The target is a GNAT family acetyltransferase from Lachnospiraceae, possibly a single domain of the protein. The binding site spans strands and adjoining helices and loops, mixing charged and hydrophobic side chains.

Target sequence: MITDHNLPLNYIKKENLTGSYQGMRFMFTKEEEGLLVYIWPEPYCFEKTEDAKKTAKLFDFSEEGKLAAIDWMNEQYQARKSEWQSAVDY

The binder is an antibody Fv, numbered sequentially along each chain.

Starting sequences: VH: EVQLVESGGGLVQPGGSLRLSCAASGFTFSDYQIHWVRQAPGKGLEWVAKISVREGKTYYADSVKGRFTISADTSKNTAYLQMNSLRAEDTAVYYCSRGDEFNDAAGMDYWGQGTLVTVSS VL: DIQMTQSPSSLSASVGDRVTITCRASQDVYFFLAWYQQKPGKAPKLLIYSNKALQSGVPSRFSGSRSGTDFTLTISSLQPEDFATYYCQQSASLKSVTFGQGTKVEIK

In silico complex, binder last:
């Protein structure tokens, strides 16, 4: 599961923070006093992934908002597990 | 089948109060935010308020802050809009609609039929 | 608040025509843009969400596109059932939702 380890708000304030968790890619961004978080399935980067495959949610830009975003990411991972771990077509 | 049914509209004098209900069925209530959107006669859509029962948060358009209160009763799968200090410009059809709790980009995929509120002397 | 400016306010077109409606956001709304159709006396119906994603049951003649903060709804071949008012809607703000003013499409 995703934890708040290595997700510092001071970094996100200045730079987008991207990562992945077992087939789910994610990006944290700072927008207009808010924390905007995206998730999408592998294999492509944000720019090469169709917007229709992206899920996004706004949170407060605060430690409480970050923890809420992590909870949301973990909940979305479990609820949509087959999307993150879907087999490559052959 | 997903359904949203508004009720509680009617004729009320300026300064009066009304409580609207939005009864939901056919979906997991806590997976969605509930919105109120109004439309004055011959005019466009105006967002009024939303509630996320999962996050315990409510949000309001500036035009209604302090006068309107959105709430929900999850045991009844029903959202409410308490409207106080009503003004003539609040006259509209009031729709409830749902938005995905987990995806801010998803739009409002189901709407009720609307209930008419008329504020007139 | 994020302002959504829709144009034109109305248009007339014939069955079979390509119809284009535009919506401009006052600031970046990313892909958090939806389009709705509303027929007289009815509730709005979601057509497109996430800028380009077609809602289930919506005909493929409807499409969305984006250039910066300018968004376009296109009806590739207008049908008699498409005369309606169309609204764009942004959801890029944590605290508010904003609709465009609407575009009425009339069939000649």

All structures and binding effects here are computed; none are measured. Each variant is compared with its parent, the best design so far.

Does the variant with light-chain Phe31Lys and Leu94Ile gain or lose affinity?

Prediction: It loses a great deal. In the parent, Phe31 packs against target Tyr38, Asp51 and Lys54, and Leu94 against target Leu58. The variant has no reliably modelled pose. A charge may suit position 31 poorly, but either mutation could be responsible.

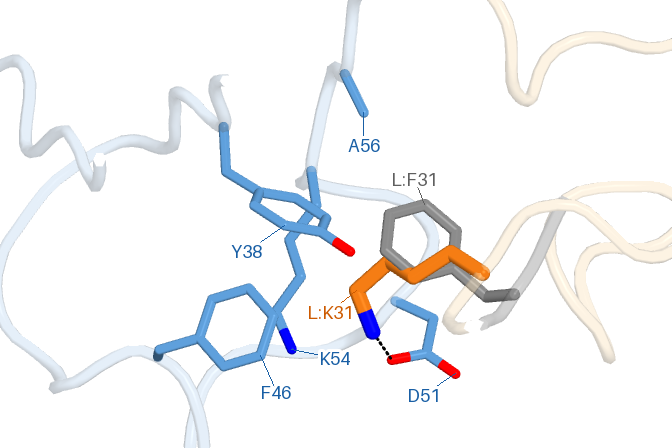
Light-chain Phe31Lys near target Tyr38, Asp51 and Lys54, with the old side chain gray, the new one orange and target residues blue. Throughout, dashed lines are the polar contacts of just the one model drawn; the description keeps to bonds found in a majority of the models.

Is heavy-chain Phe29Ile with light-chain Phe31Ile better, worse or the same as the parent?

Prediction: About the same, so the parent stays. Position 29 makes no lasting target contact either way. Ile31 keeps the phenylalanine's partners and adds target Ala56, while contacts elsewhere reshuffle. An aromatic ring seems unnecessary at 31.

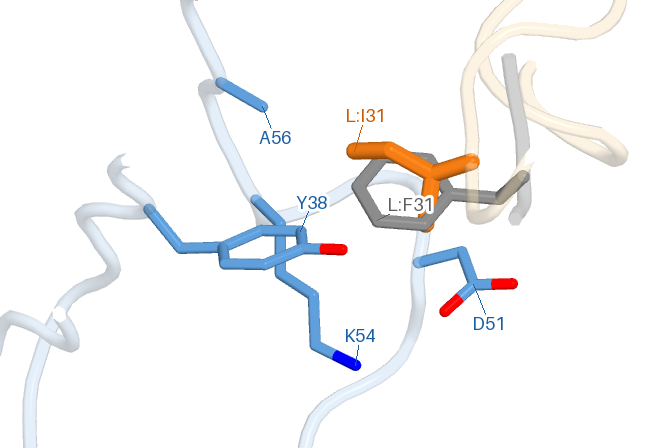
Light-chain Phe31Ile beside target Tyr38, Asp51, Lys54 and Ala56.

Could you say whether light-chain Tyr30Leu favours binding?

Prediction: It is roughly neutral, and is not kept. Tyr30 hydrogen-bonds to target Glu31 and packs against it and Leu36. Leucine only grazes these residues, which suggests that the tyrosine's contacts contribute little.

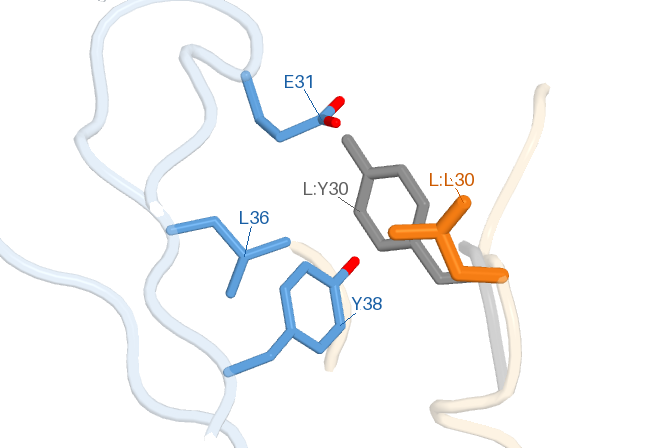
Light-chain Tyr30Leu with target Glu31, Leu36 and Tyr38.

Does heavy-chain Asp104Thr with light-chain Ser91Gly raise or lower affinity?

Prediction: It lowers affinity sharply. Thr104 retains the aspartate's hydrogen bonds to the backbone of target Ala56 and Leu58, but stops packing on target Lys57 and removes a negative charge beside it. Position 91 only brushes Leu58 either way, although glycine might loosen its loop.

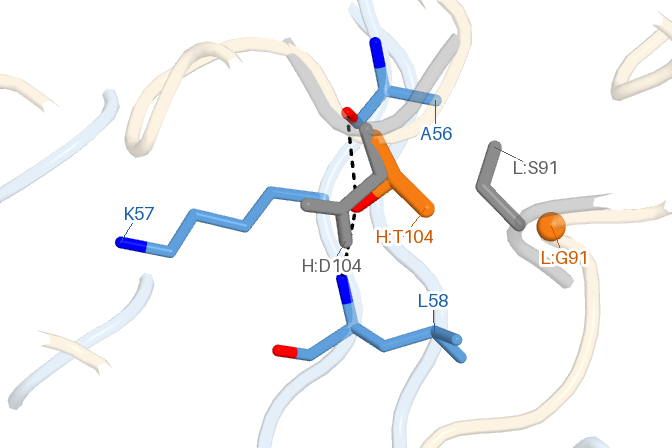
Heavy-chain Asp104Thr and light-chain Ser91Gly with target Ala56, Lys57 and Leu58.

How does heavy-chain Arg54Tyr compare with the parent?

Prediction: Far worse. Arg54 in CDR-H2 forms a salt bridge with target Glu75. Tyrosine hydrogen-bonds to that glutamate and packs against it, but a neutral ring apparently cannot replace the positive charge.

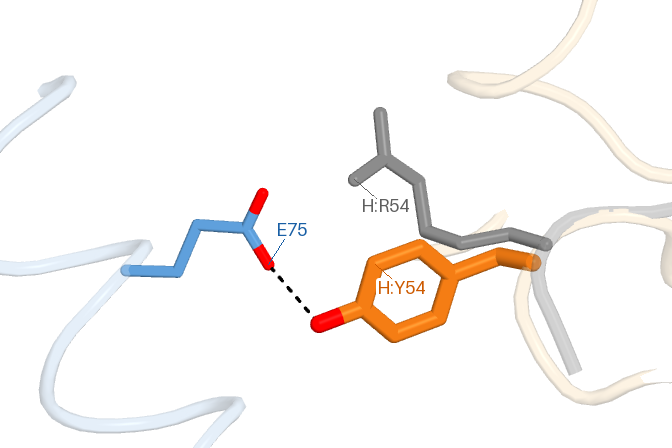
Heavy-chain Arg54Tyr beside target Glu75.

Are heavy-chain Phe102Ile and Asp104Glu a favourable pair?

Prediction: No, unfavourable. Phe102 in CDR-H3 lies against target Trp72, Glu75 and Gln76. Isoleucine keeps the backbone hydrogen bond to Trp72 but packs only on Gln76. Glu104 preserves the charge yet loses the bond to the target's Leu58 backbone, perhaps because it is too long. Either loss could matter.

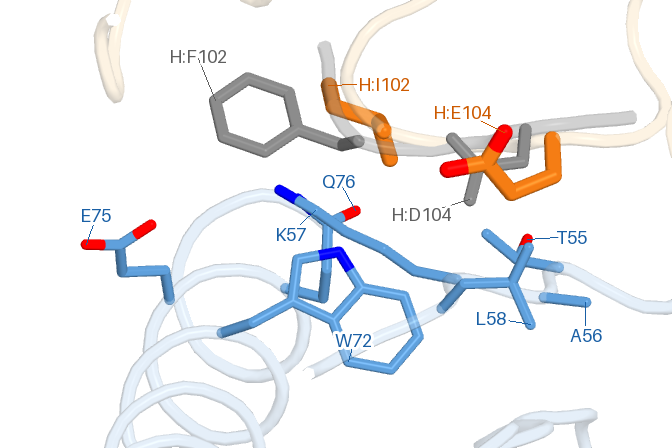
Heavy-chain Phe102Ile and Asp104Glu with target Ala56, Lys57, Leu58, Trp72, Glu75 and Gln76.

Does heavy-chain Glu101Phe with light-chain Leu94Trp gain or lose affinity?

Prediction: Neither; affinity is about unchanged, and the parent stays. Phe101 keeps a backbone hydrogen bond to target Lys57 but trades the salt bridge for packing. Heavy-chain Glu55 also loses its bridge to that lysine. Trp94 extends beyond target Leu58 to Glu33 and Gly34, so added packing may offset the lost charge pairs.

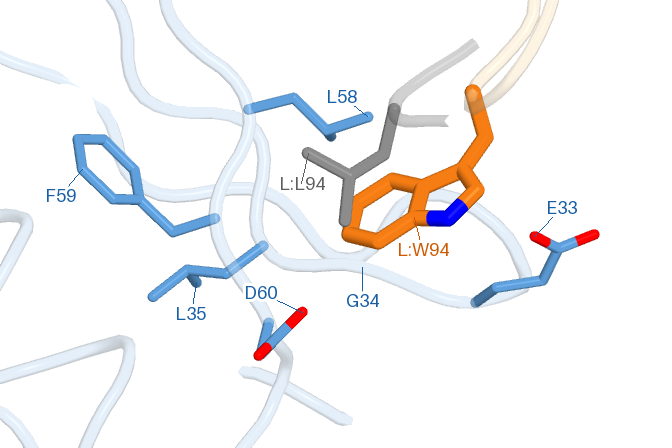
Light-chain Leu94Trp near target Glu33, Gly34 and Leu58.

Is heavy-chain Lys57Pro with light-chain Gln27Asn better, worse or the same?

Prediction: Much worse. Proline removes the salt bridge to target Asp60 and may distort CDR-H2, since heavy-chain Glu55 loses its bridge too. Light-chain Gln27 gives up only a glancing contact with target Glu32, making the proline the likelier cause.

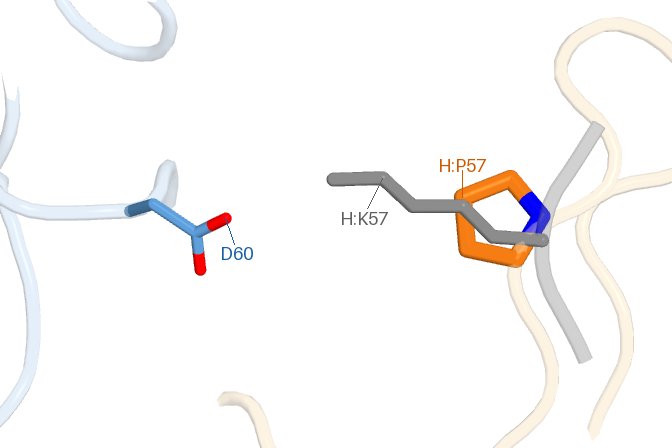
Heavy-chain Lys57Pro near target Asp60.

Would light-chain Phe31Leu help binding?

Prediction: Yes, it is favourable, and this variant becomes the parent. Leucine packs against the same target Tyr38, Asp51 and Lys54, while light-chain Phe32 loses contact with Tyr38. A smaller hydrophobic side chain may fit more comfortably, though the contacts do not explain the gain.

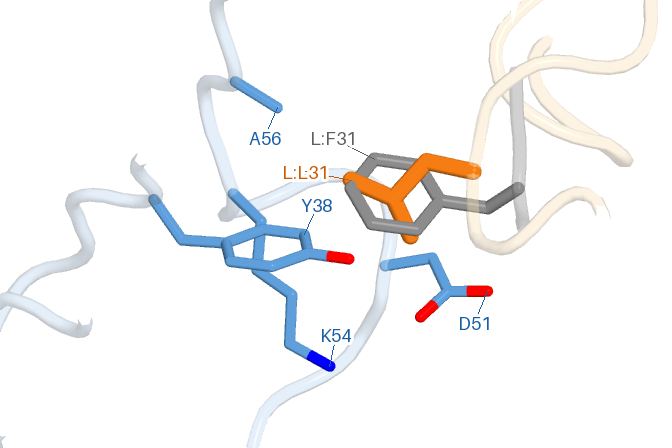
Light-chain Phe31Leu with target Tyr38, Asp51, Lys54 and Ala56.

Do light-chain Ser50His and Ala92Tyr strengthen or weaken binding?

Prediction: They weaken it greatly. Both original residues make only marginal contact. His50 now hydrogen-bonds to the target's Asp51 backbone, and Tyr92 bonds to target Glu31 and packs on it and Leu36. Light-chain Tyr30 loses its contact with Leu36. Crowding is possible, but the new contacts give no clear reason for the loss.

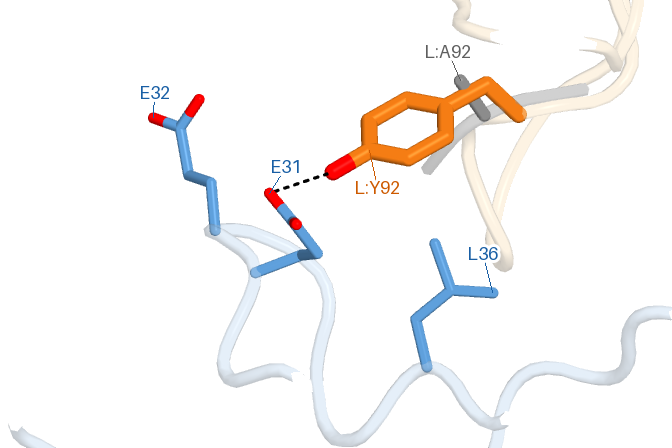
Light-chain Ala92Tyr near target Glu31, Glu32 and Leu36.

How does light-chain Lys52Val with Ala92Arg compare with the parent?

Prediction: Better, and both mutations carry forward. Lys52 has no stable partner, whereas valine packs on target Ala52. Arg92 reaches target Glu31 to form a salt bridge, and light-chain framework Arg66 gains one with target Asp51. Hydrophobic packing and charge pairing may both contribute.

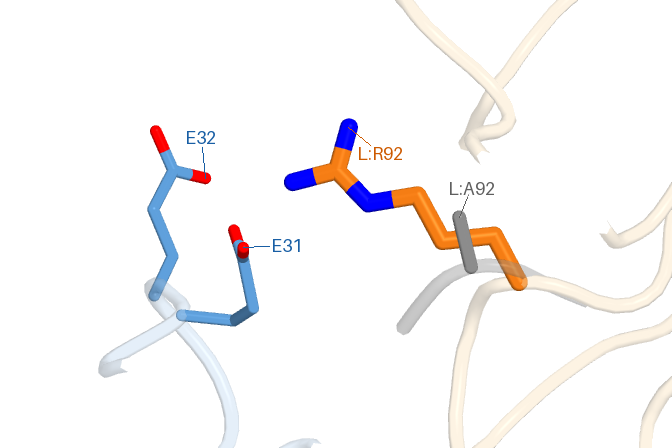
Light-chain Ala92Arg beside target Glu31 and Glu32.

Are light-chain Tyr30Leu and Leu31Ile favourable together?

Prediction: Yes, and this variant becomes the parent. Leu30 gives up the hydrogen bond to target Glu31, which the parent's Arg92 also engages. Ile31 keeps the leucine's contacts and adds target Ala56, and light-chain Ser50 gains a bond to the target's Asp51 backbone. Both residues appeared in earlier neutral variants, so their value may depend on their surroundings.

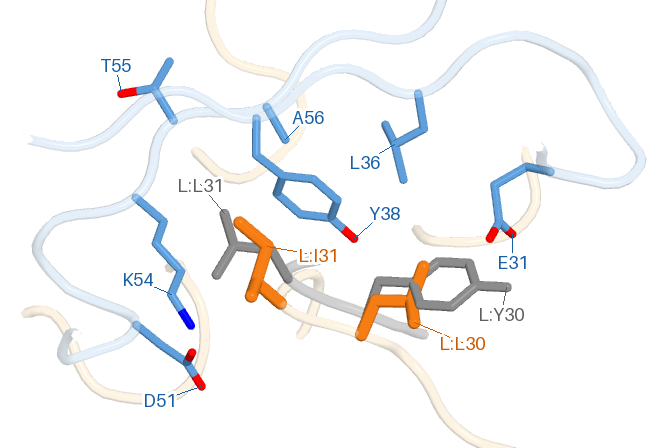
Light-chain Tyr30Leu and Leu31Ile with target Glu31, Leu36, Tyr38, Asp51, Lys54 and Ala56.

Does heavy-chain Phe102Tyr with light-chain Ala53Glu gain or lose affinity?

Prediction: It loses heavily. Tyr102 preserves the contacts with target Trp72, and Glu53 still packs on target Ala52. However, light-chain Ser50 and Val52 lose their hold on target Asp51 and Ala52. A negative charge near Asp51 may be disruptive, though the tyrosine's hydroxyl could also be at fault.

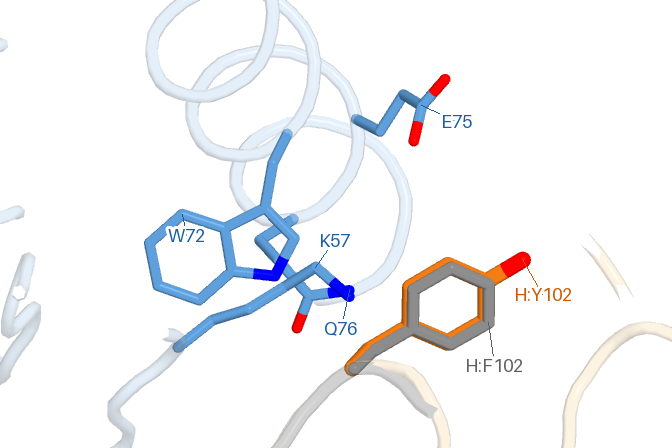
Heavy-chain Phe102Tyr near target Trp72, Glu75 and Gln76.

Is heavy-chain Phe102Trp with light-chain Asn51Tyr better, worse or the same?

Prediction: Worse. Trp102 keeps its contacts with target Trp72 and adds Glu75, while Tyr51 bonds to and packs on target Asp51 as asparagine does. Yet light-chain Ile31, Ser50 and Leu94 all lose contacts, suggesting that the extra bulk shifts the fit.

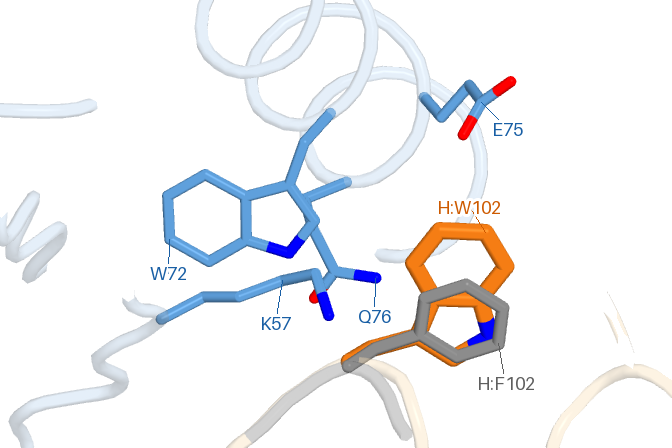
Heavy-chain Phe102Trp near target Trp72, Glu75 and Gln76.

Could you say whether heavy-chain Glu55Ser with light-chain Ile31Arg favours binding?

Prediction: No, it is strongly unfavourable. Ser55 loses the salt bridge to target Lys57. Arg31 still packs on target Tyr38 and Lys54 but leaves Asp51 and Ala56, and light-chain Asn51 and Val52 lose packing too. Repulsion from Lys54 is plausible, though the two mutations cannot be separated.

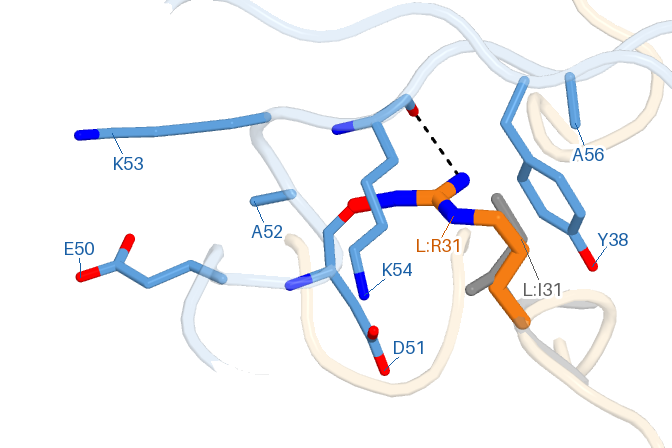
Light-chain Ile31Arg near target Tyr38, Asp51, Lys54 and Ala56.

The best design overall carries light-chain Tyr30Leu, Phe31Ile, Lys52Val and Ala92Arg, with the heavy chain unchanged. It is predicted to bind far better than the starting design, with a confidently modelled interface.

Final sequences: VH: EVQLVESGGGLVQPGGSLRLSCAASGFTFSDYQIHWVRQAPGKGLEWVAKISVREGKTYYADSVKGRFTISADTSKNTAYLQMNSLRAEDTAVYYCSRGDEFNDAAGMDYWGQGTLVTVSS VL: DIQMTQSPSSLSASVGDRVTITCRASQDVLIFLAWYQQKPGKAPKLLIYSNVALQSGVPSRFSGSRSGTDFTLTISSLQPEDFATYYCQQSRSLKSVTFGQGTKVEIK

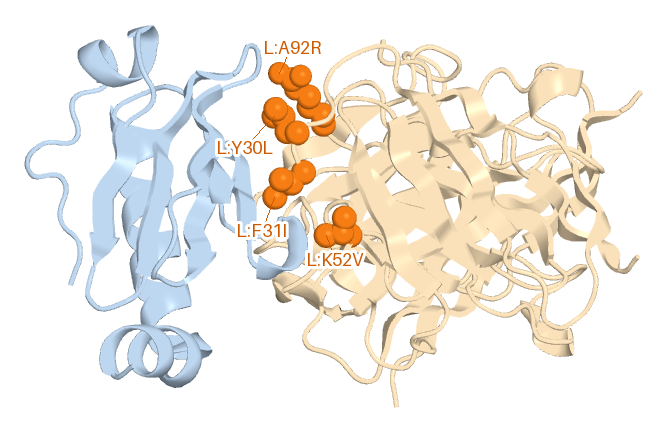
The final complex, with the target pale blue, the binder pale orange and side chains that differ from the start as orange spheres.

For this target, the predictions favour a heavy chain that hydrogen-bonds to the Ala56–Leu58 strand through Glu101, Asn103 and Asp104, and rests Phe102 against target Trp72. They also favour complementary charges: heavy-chain Glu55 and Glu101 at target Lys57, heavy-chain Lys57 at target Asp60, and light-chain Arg92 and Arg66 at target Glu31 and Asp51. Heavy-chain Arg54 is worth keeping, although its bridge to target Glu75 is not a steady feature of the final model.

In the light chain, they favour a medium-sized aliphatic residue at 31 against target Tyr38, small residues at 50–53 beside target Asp51 and Ala52, and hydrophobic side chains at 32 and 94 over target Leu36 and Leu58. They argue against tyrosine at heavy-chain 54. More tentatively, because these mutations come in pairs, they discourage positive charge at light-chain 31, negative charge at light-chain 53, proline at heavy-chain 57, and replacing heavy-chain Phe102 or Asp104.